Nanobody mutations against an N-acetyltransferase domain-containing protein

The starting design is a 117-residue nanobody that the calculation cannot place with confidence on its target, an N-acetyltransferase domain-containing protein from the Terrabacteria group. Every structure and every effect on binding described here is computed, not measured.

Target sequence: MVGGVVVQIDLETKRNSLDLLFVDGNHKGKDLGLTIWQAIEQAYPDTEVWETHTPYFEVRNIHFYVNKCGFQIVEFFNPAHPMEHVPNFPDAELFFRFEKRMK

Starting nanobody: EVQLVESGGGLVQTGGSLRLSCTASGSIVRFMKMGWYRQVPGTQYELVAGIGLYGKISYEDSVKGRFTISRDNAKNTLYLQMNSLKPEDTGMYYCAGYNIHLRKTSWGQGTQVTVSS

The two are predicted to dock like this:
């Protein structure tokens, strides 16, 4: 197994989500993540917006999404801007939400 | 649509243990911010234990050291192991989960936990 990807496809809104992208440890450093992502983009050409998210400390993921895949950071969840609809959860998780507009 | 189904509640004596389960469909628990909530008679809903999108775990002070939250991604199930149960732990326990893509919180139907003397 070289790597894998999990996506959520919303045919009504065409706002799709990249939930997981990973590369087998034996194939890291070969830029296979970008190759996999480009294949996903081509597989779902009707997509209007792709979104994804990662924790603030995942610097390699942030670099990959922004600098290699062309995503933009559009939202930062934090105590002053928490993820809503999770009532009384005591700690806000710090993570970025990314979008890539295709159309 | 996300569905959450709780099980594992019941009647147990003080000092006993129960394990609550919450099985999800329509979403993968690995990608959800999830928690266990309870409504003790005469009180508001309170978060008992929660697990974040990337695994950060939180507990209400009164259950620390007695309860353990966990996920089993292979079974798509969230658990709450409840040890050293006290009568004040009696209540309806709900599983709740938030899917960041859908920006919606889903709630289970609840499972009753009753702790007798």
């Amino acid at each position: 197994m070289v790597g894998g990807v999990v996506v959520q496809i919303d045919l009504e809104t065409k706002r799709n989500s990249l939930d997981l992208l990973f590369v087998d440890g034996n194939h890291k450093g070969k830029d296979l993540g970008l190759t996999i992502w480009q294949a996903i983009e081509q597989a779902y050409p009707d997509t209007e917006v792709w979104e994804t998210h990662t924790p603030y400390f995942e610097v390699r993921n942030i670099h990959f999404y922004v600098n290699k895949c062309g995503f933009q950071i559009v939202e930062f969840f934090n105590p002053a801007h928490p993820m809503e609809h999770v009532p009384n959860f005591p700690d806000a998780e710090l993570f970025f939400r990314f979008e890539k507009r295709m159309k | 649509e996300v569905q959450l189904v709780e099980s594992g509640g019941g009647l147990v004596q003080t000092g006993g243990s129960l394990r609550l389960s919450c099985t999800a469909s329509g979403s993968i628990v690995r990608f959800m911010k999830m928690g266990w909530y309870r409504q003790v008679p005469g009180t508001q809903y309170e978060l008992v234990a929660g697990i974040g999108l990337y695994g950060k775990i939180s507990y209400e002070d009164s259950v620390k050291g007695r309860f353990t939250i966990s996920r089993d991604n292979a079974k798509n199930t969230l658990y709450l192991q409840m040890n050293s149960l006290k009568p004040e732990d009696t209540g309806m326990y709900y599983c709740a989960g938030y899917n960041i893509h859908l920006r919606k919180t889903s709630w289970g139907q609840g499972t009753q936990v009753t702790v007798s003397s």

Numbering runs sequentially along each chain, not by an antibody scheme. Mutations are always in the nanobody, and each round is compared with the baseline, the best design so far.

Round 1 combines G50->L in CDR2 with R103->N and T105->Y in CDR3, none of which has assignable contacts at the start. Predicted affinity falls, and the mutations are dropped. The variant also lacks a reliable pose, so contacts cannot explain the result.

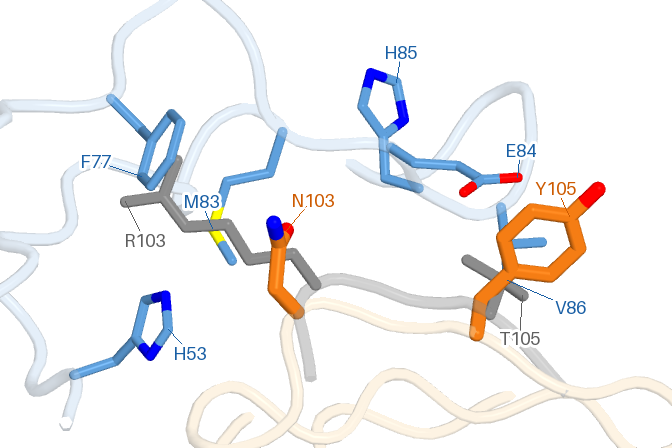
R103->N and T105->Y near target F77, M83 and H85, with the old binder laid onto the new pose (old side chains gray, new ones orange, target residues blue). Dashes in these pictures mark polar contacts in a single prediction; the discussion ignores those that don't recur across predictions.

Round 2 makes Y54->F in CDR2, removing the hydroxyl from a ring with no established partners. The modelled interaction is essentially unchanged, and Y54 stays. With neither version confidently placed, this says little about the hydroxyl.

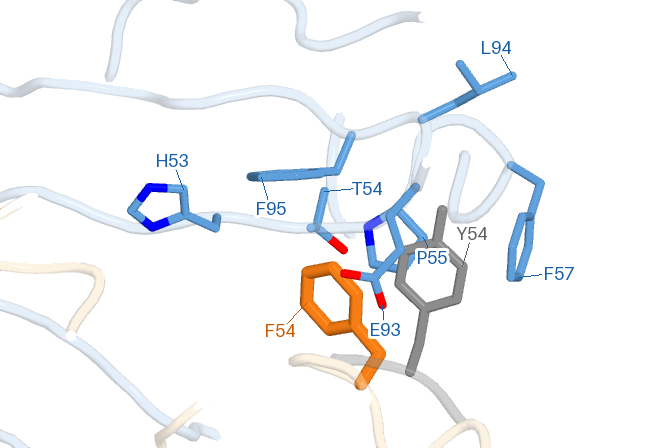
Y54->F with target P55, F57, E93 and F95.

Round 3 makes N99->E, putting an acid in place of a neutral CDR3 amide whose contacts are unknown. The variant is predicted to bind far better and becomes the baseline. The nanobody now has a defined pose, although E99 only grazes target Q8, too light a contact to explain so large a gain.

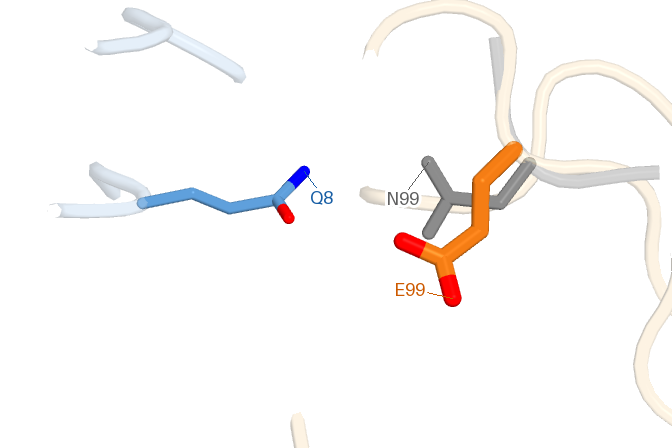
N99->E beside target Q8.

Round 4 makes M32->V in CDR1, where methionine rests against target H53, M83 and F95. Predicted affinity rises, and V32 is kept. Valine touches the same residues, while binder I100 gains packing on target H53 and R97 and binder E99 hydrogen bonds to target Q8. Binder Y54 loses contacts with target H53, T54 and E93. The shorter side chain may leave room for CDR3 to settle closer.

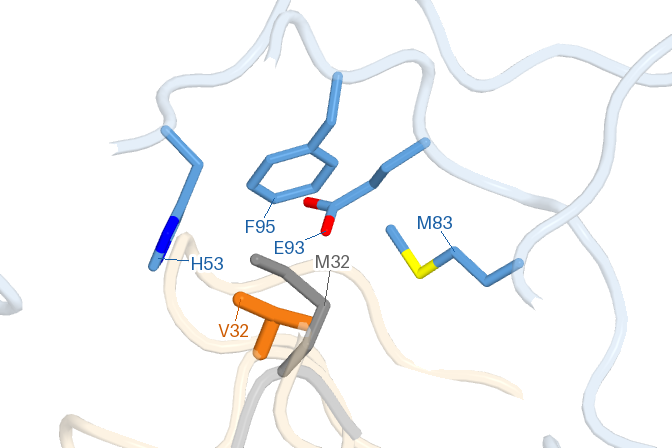
M32->V among target H53, M83 and F95.

Round 5 pairs H101->Q with R103->E in CDR3. The histidine lies along target Q8, R15, N16 and S17, hydrogen bonding to target E51 and the R15 backbone. The arginine forms a salt bridge with target E75, though it is also near the positive target R97. The modelled interaction gets much weaker, and both are discarded. Q101 retains only packing on target S17, and E103 has no stable partner. Lost hydrogen bonds and charge reversal near E75 could both contribute.

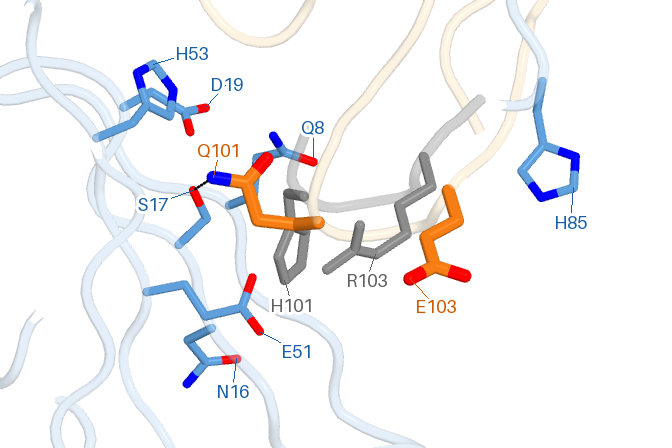
H101->Q and R103->E with target Q8, N16, S17, E51 and H85.

Round 6 makes L53->K in CDR2, where leucine has no lasting contact. Predicted affinity holds about level, so the baseline stands. Lysine hydrogen bonds to target H53 and the D19 backbone, and makes a backbone hydrogen bond with target E93. Losses elsewhere, including the salt bridge from binder K33 to target D91, may cancel these gains.

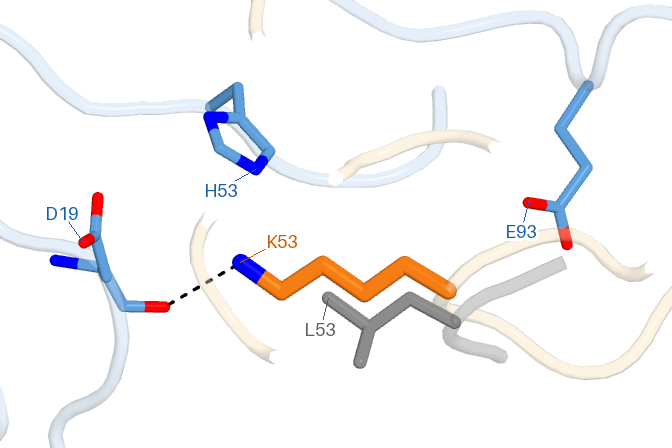
L53->K with target D19, H53 and E93.

Round 7 combines V29->R, L53->Y and Y98->F. In CDR1, V29 touches target V6 and L20, while binder L53 is unengaged. In CDR3, Y98 lies along target M83 through V86 and hydrogen bonds to the E84 backbone. The combination outperforms the baseline in silico and is carried forward. R29 keeps target L20, Y53 meets target P55, F95 and E93, and F98 sits on target V86 and P87. Binder K33 also gains a salt bridge with target E93. Better seating of the rings is plausible, but this round cannot apportion credit.

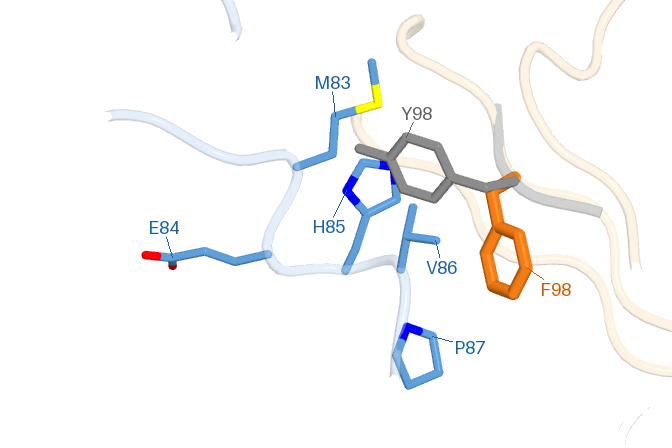
Y98->F along target M83 through P87.

Round 8 makes K33->Y, Y54->F and R103->N. In CDR1, K33 leans on target V86 and F89 and pairs with target D91 and E93. Y54 contacts target P55, F57 and E93, and R103 bridges to target E75 while lying against F77 and H85. The set is strongly disfavored by the calculation and is dropped. No dependable pose remains, perhaps because two positive charges facing target acids disappear together.

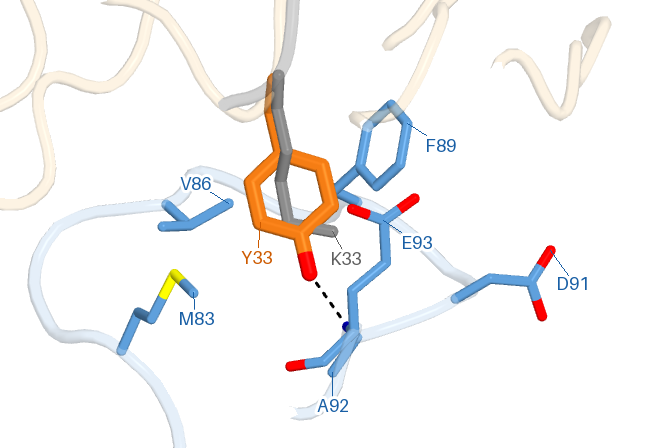
K33->Y with target V86, F89, D91 and E93.

Round 9 makes R103->Y alone, replacing the arginine that contacts target E75, F77 and H85. Predicted affinity falls sharply, so R103 stays. The pose again becomes uncertain. Tyrosine could offer packing but no salt bridge, which suggests that the charge matters, in line with the losses in the sets containing N103 or E103.

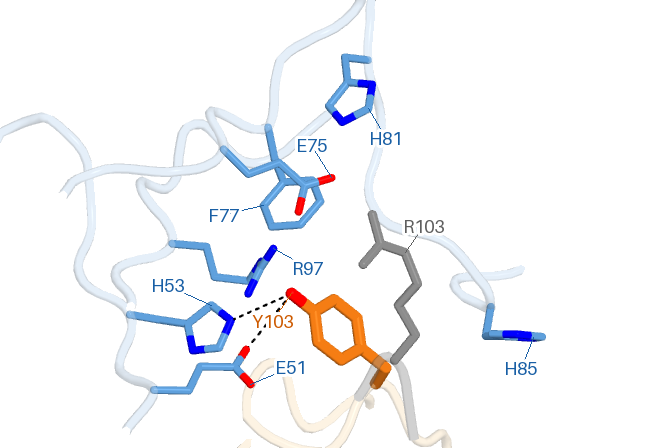
R103->Y with target E75, F77, H85 and R97.

Round 10 makes F98->Y, restoring the hydroxyl to the ring that sits on target V86 and P87. The variant is predicted to bind far worse, and F98 is retained. Tyrosine regains its hydrogen bond to the target E84 backbone but leaves P87. Binder K33 loses its salt bridge with target E93, and binder E99 its backbone hydrogen bond with target H85. Satisfying the hydroxyl seems to shift the ring at the expense of the wider interface.

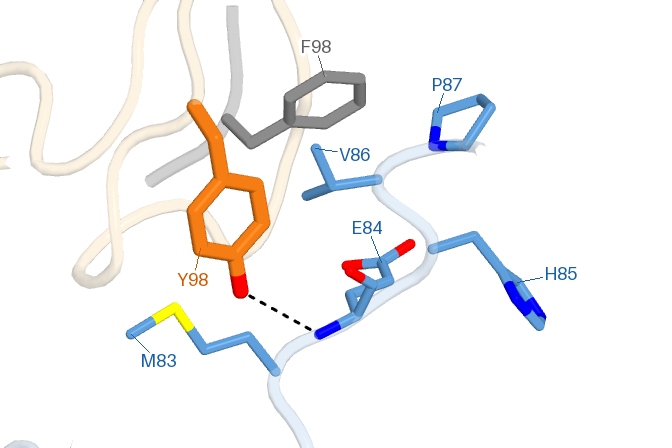
F98->Y beside target M83, E84, V86 and P87.

Round 11 combines R29->I, Y53->L and F98->Y. R29 touches target L20, Y53 meets target P55, F95 and E93, and F98 covers target V86 and P87. The set underperforms badly in silico and is discarded. I29 reaches target D19 and L20, L53 only brushes target H53, and Y98 again moves toward target E84. Since Y98 alone causes a large loss, the other two cannot be judged here.

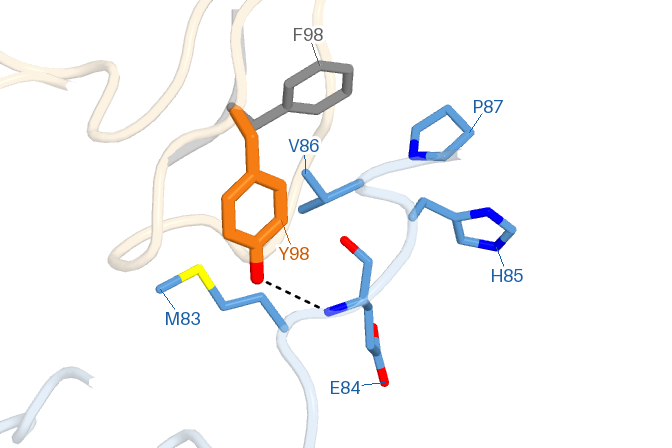
F98->Y with the target segment from M83 to P87.

Round 12 makes F98->L, exchanging the ring on target V86 and P87 for a smaller aliphatic group. The modelled interaction gets far weaker, and the baseline stands. The variant cannot be placed reliably. Taken with the tyrosine result, this suggests that the site needs the broad face of a ring without a polar tip.

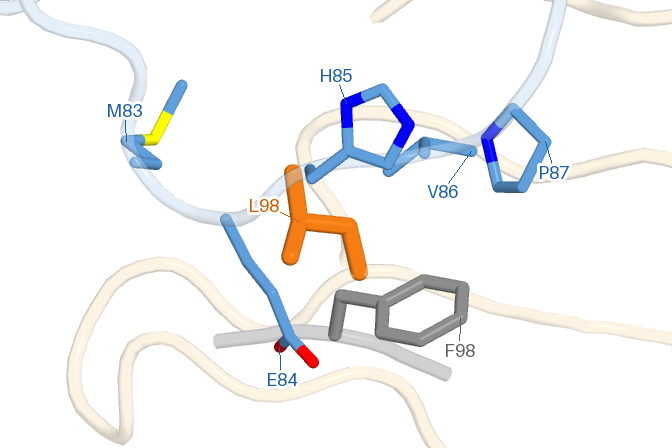
F98->L near target H85, V86 and P87.

Round 13 pairs K33->L with L102->I. K33 contacts target V86 and F89 and the acids D91 and E93, while L102, in CDR3, only skims target D10, T13, R15 and E51. Predicted affinity falls steeply, and neither is kept. L33 nestles against target M83, V86, F89 and A92, and I102 lightly touches target E51. The likelier cause is that nonpolar packing cannot replace the lysine's salt bridges, although the mutations are not separated.

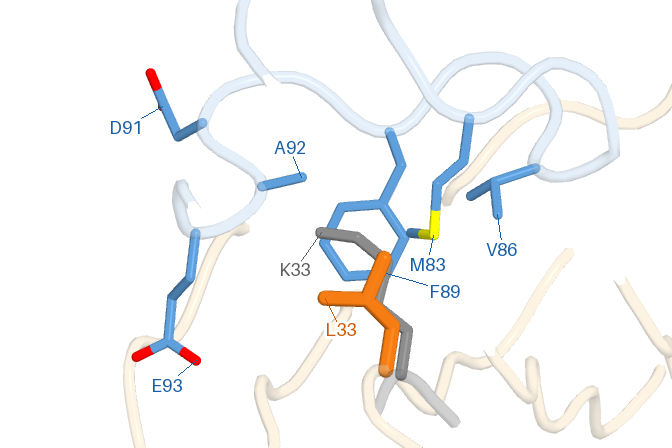
K33->L among target M83, V86, F89, D91 and E93.

Round 14 makes R30->A in CDR1, where arginine both lies against and hydrogen bonds to target Q8. The calculation strongly disfavors it, so R30 stays. The alanine variant has no trustworthy pose, suggesting that the long polar reach to Q8 helps anchor the loop.

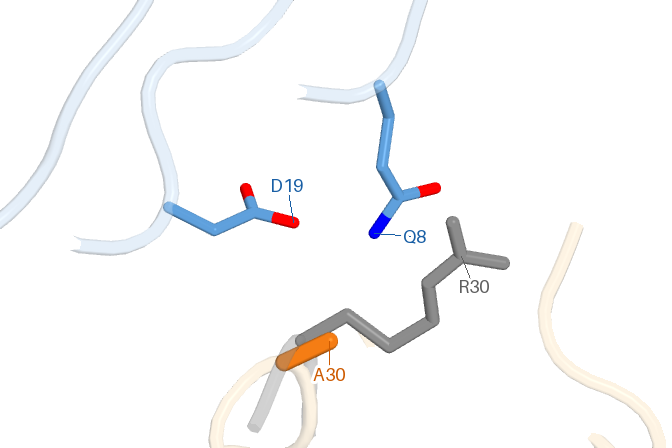
R30->A with target Q8 and D19.

Round 15 makes Y54->N. The tyrosine rests on target P55, F57 and E93, with a backbone hydrogen bond to E93. This variant is predicted to bind much worse and is dropped. Its placement is uncertain. Asparagine could still supply the backbone bond, so the missing ring is the probable cause.

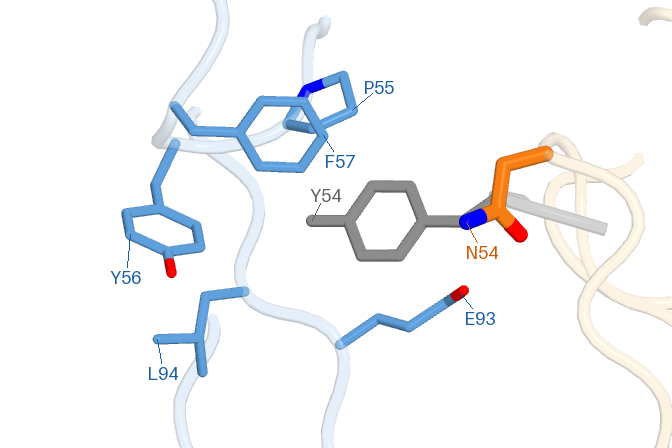
Y54->N near target P55, F57 and E93, with the variant laid onto the earlier design's pose.

Round 16 pairs Y53->K with K56->S in CDR2. Y53 lies on target P55 and F95 and makes a backbone hydrogen bond with target E93, while K56 has no consistent partner. The modelled interaction gets stronger, and both are adopted. K53 hydrogen bonds to target H53 and the D19 backbone and keeps the backbone bond with target E93. Binder S56 and G55 add hydrogen bonds to that glutamate, which loses its salt bridge with binder K33. Because K53 is neutral in round 6, the small serine may be what lets the loop close around E93, though the baselines differ.

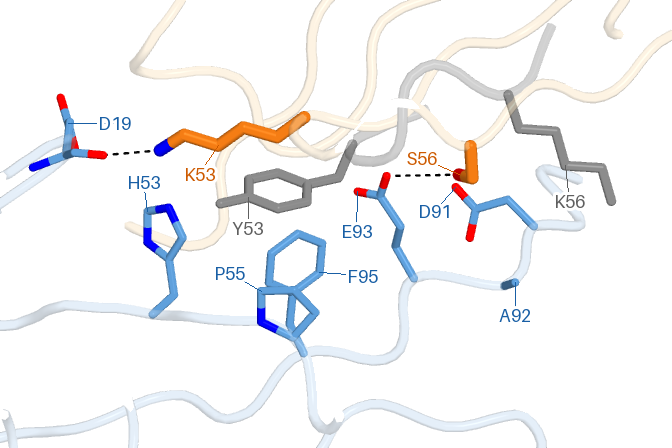
Y53->K and K56->S with target D19, H53, P55, E93 and F95.

Round 17 makes R29->I, where arginine touches target L20. Predicted affinity rises, and I29 is kept. Isoleucine packs against both target D19 and L20. Binder K33 gains packing on target D91, while binder S58 loses a hydrogen bond to the target P90 backbone. A branched nonpolar group probably suits the neighboring leucine better than a flexible charged one, which also suggests that I29 is not behind the loss in round 11.

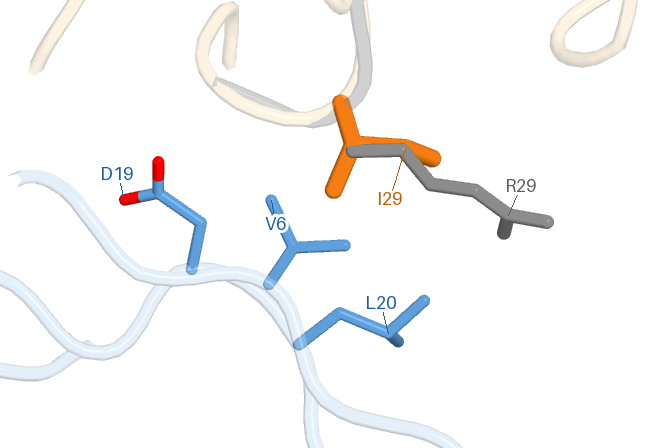
R29->I with target V6, D19 and L20.

The best design overall is the one from round 17, carrying V29->I, M32->V, L53->K, K56->S, Y98->F and N99->E. It has a confidently modelled interface and is predicted to bind far better than the start.

Final nanobody: EVQLVESGGGLVQTGGSLRLSCTASGSIIRFVKMGWYRQVPGTQYELVAGIGKYGSISYEDSVKGRFTISRDNAKNTLYLQMNSLKPEDTGMYYCAGFEIHLRKTSWGQGTQVTVSS

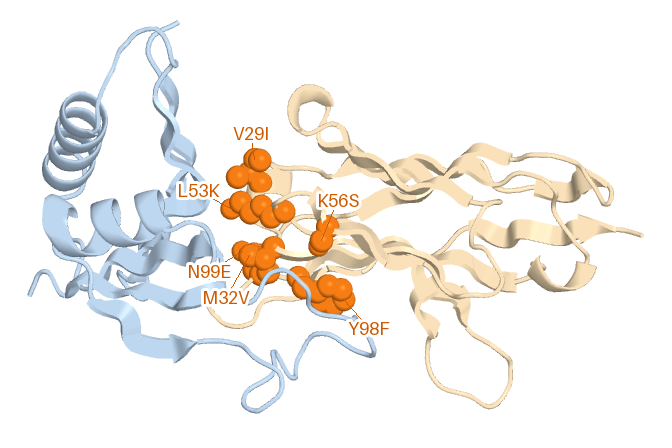
The whole final complex, with the target pale blue, the binder pale orange and the side chains that differ from the start as orange spheres.

Against this target, the predictions favor a binder with nonpolar packing bordered by well-placed charges and hydrogen bonds. For packing, they favor phenylalanine at 98 on target V86 and P87, an aromatic ring at 54 on target P55 and F57, and isoleucine at 29 on target L20. A compact valine at 32 shares target H53, M83 and F95 with binder I100. Binder framework residues Y37, Y45, L47 and W107 also meet target P87 through F89, but are untested.

On the polar side, they favor arginine at 30 and glutamate at 99 by target Q8, and arginine at 103 opposite target E75. With support only from combined mutations, they also favor lysine at 33 by target D91, histidine at 101 by target R15 and E51, and lysine at 53 with serine at 56 around target D19, H53 and E93. They argue against adding a hydroxyl or removing the ring at 98, replacing the ring at 54 with a small amide, and giving up the basic side chains at 30, 103 and probably 33. A new hydrogen bond or extra packing need not raise predicted affinity when it costs contacts elsewhere.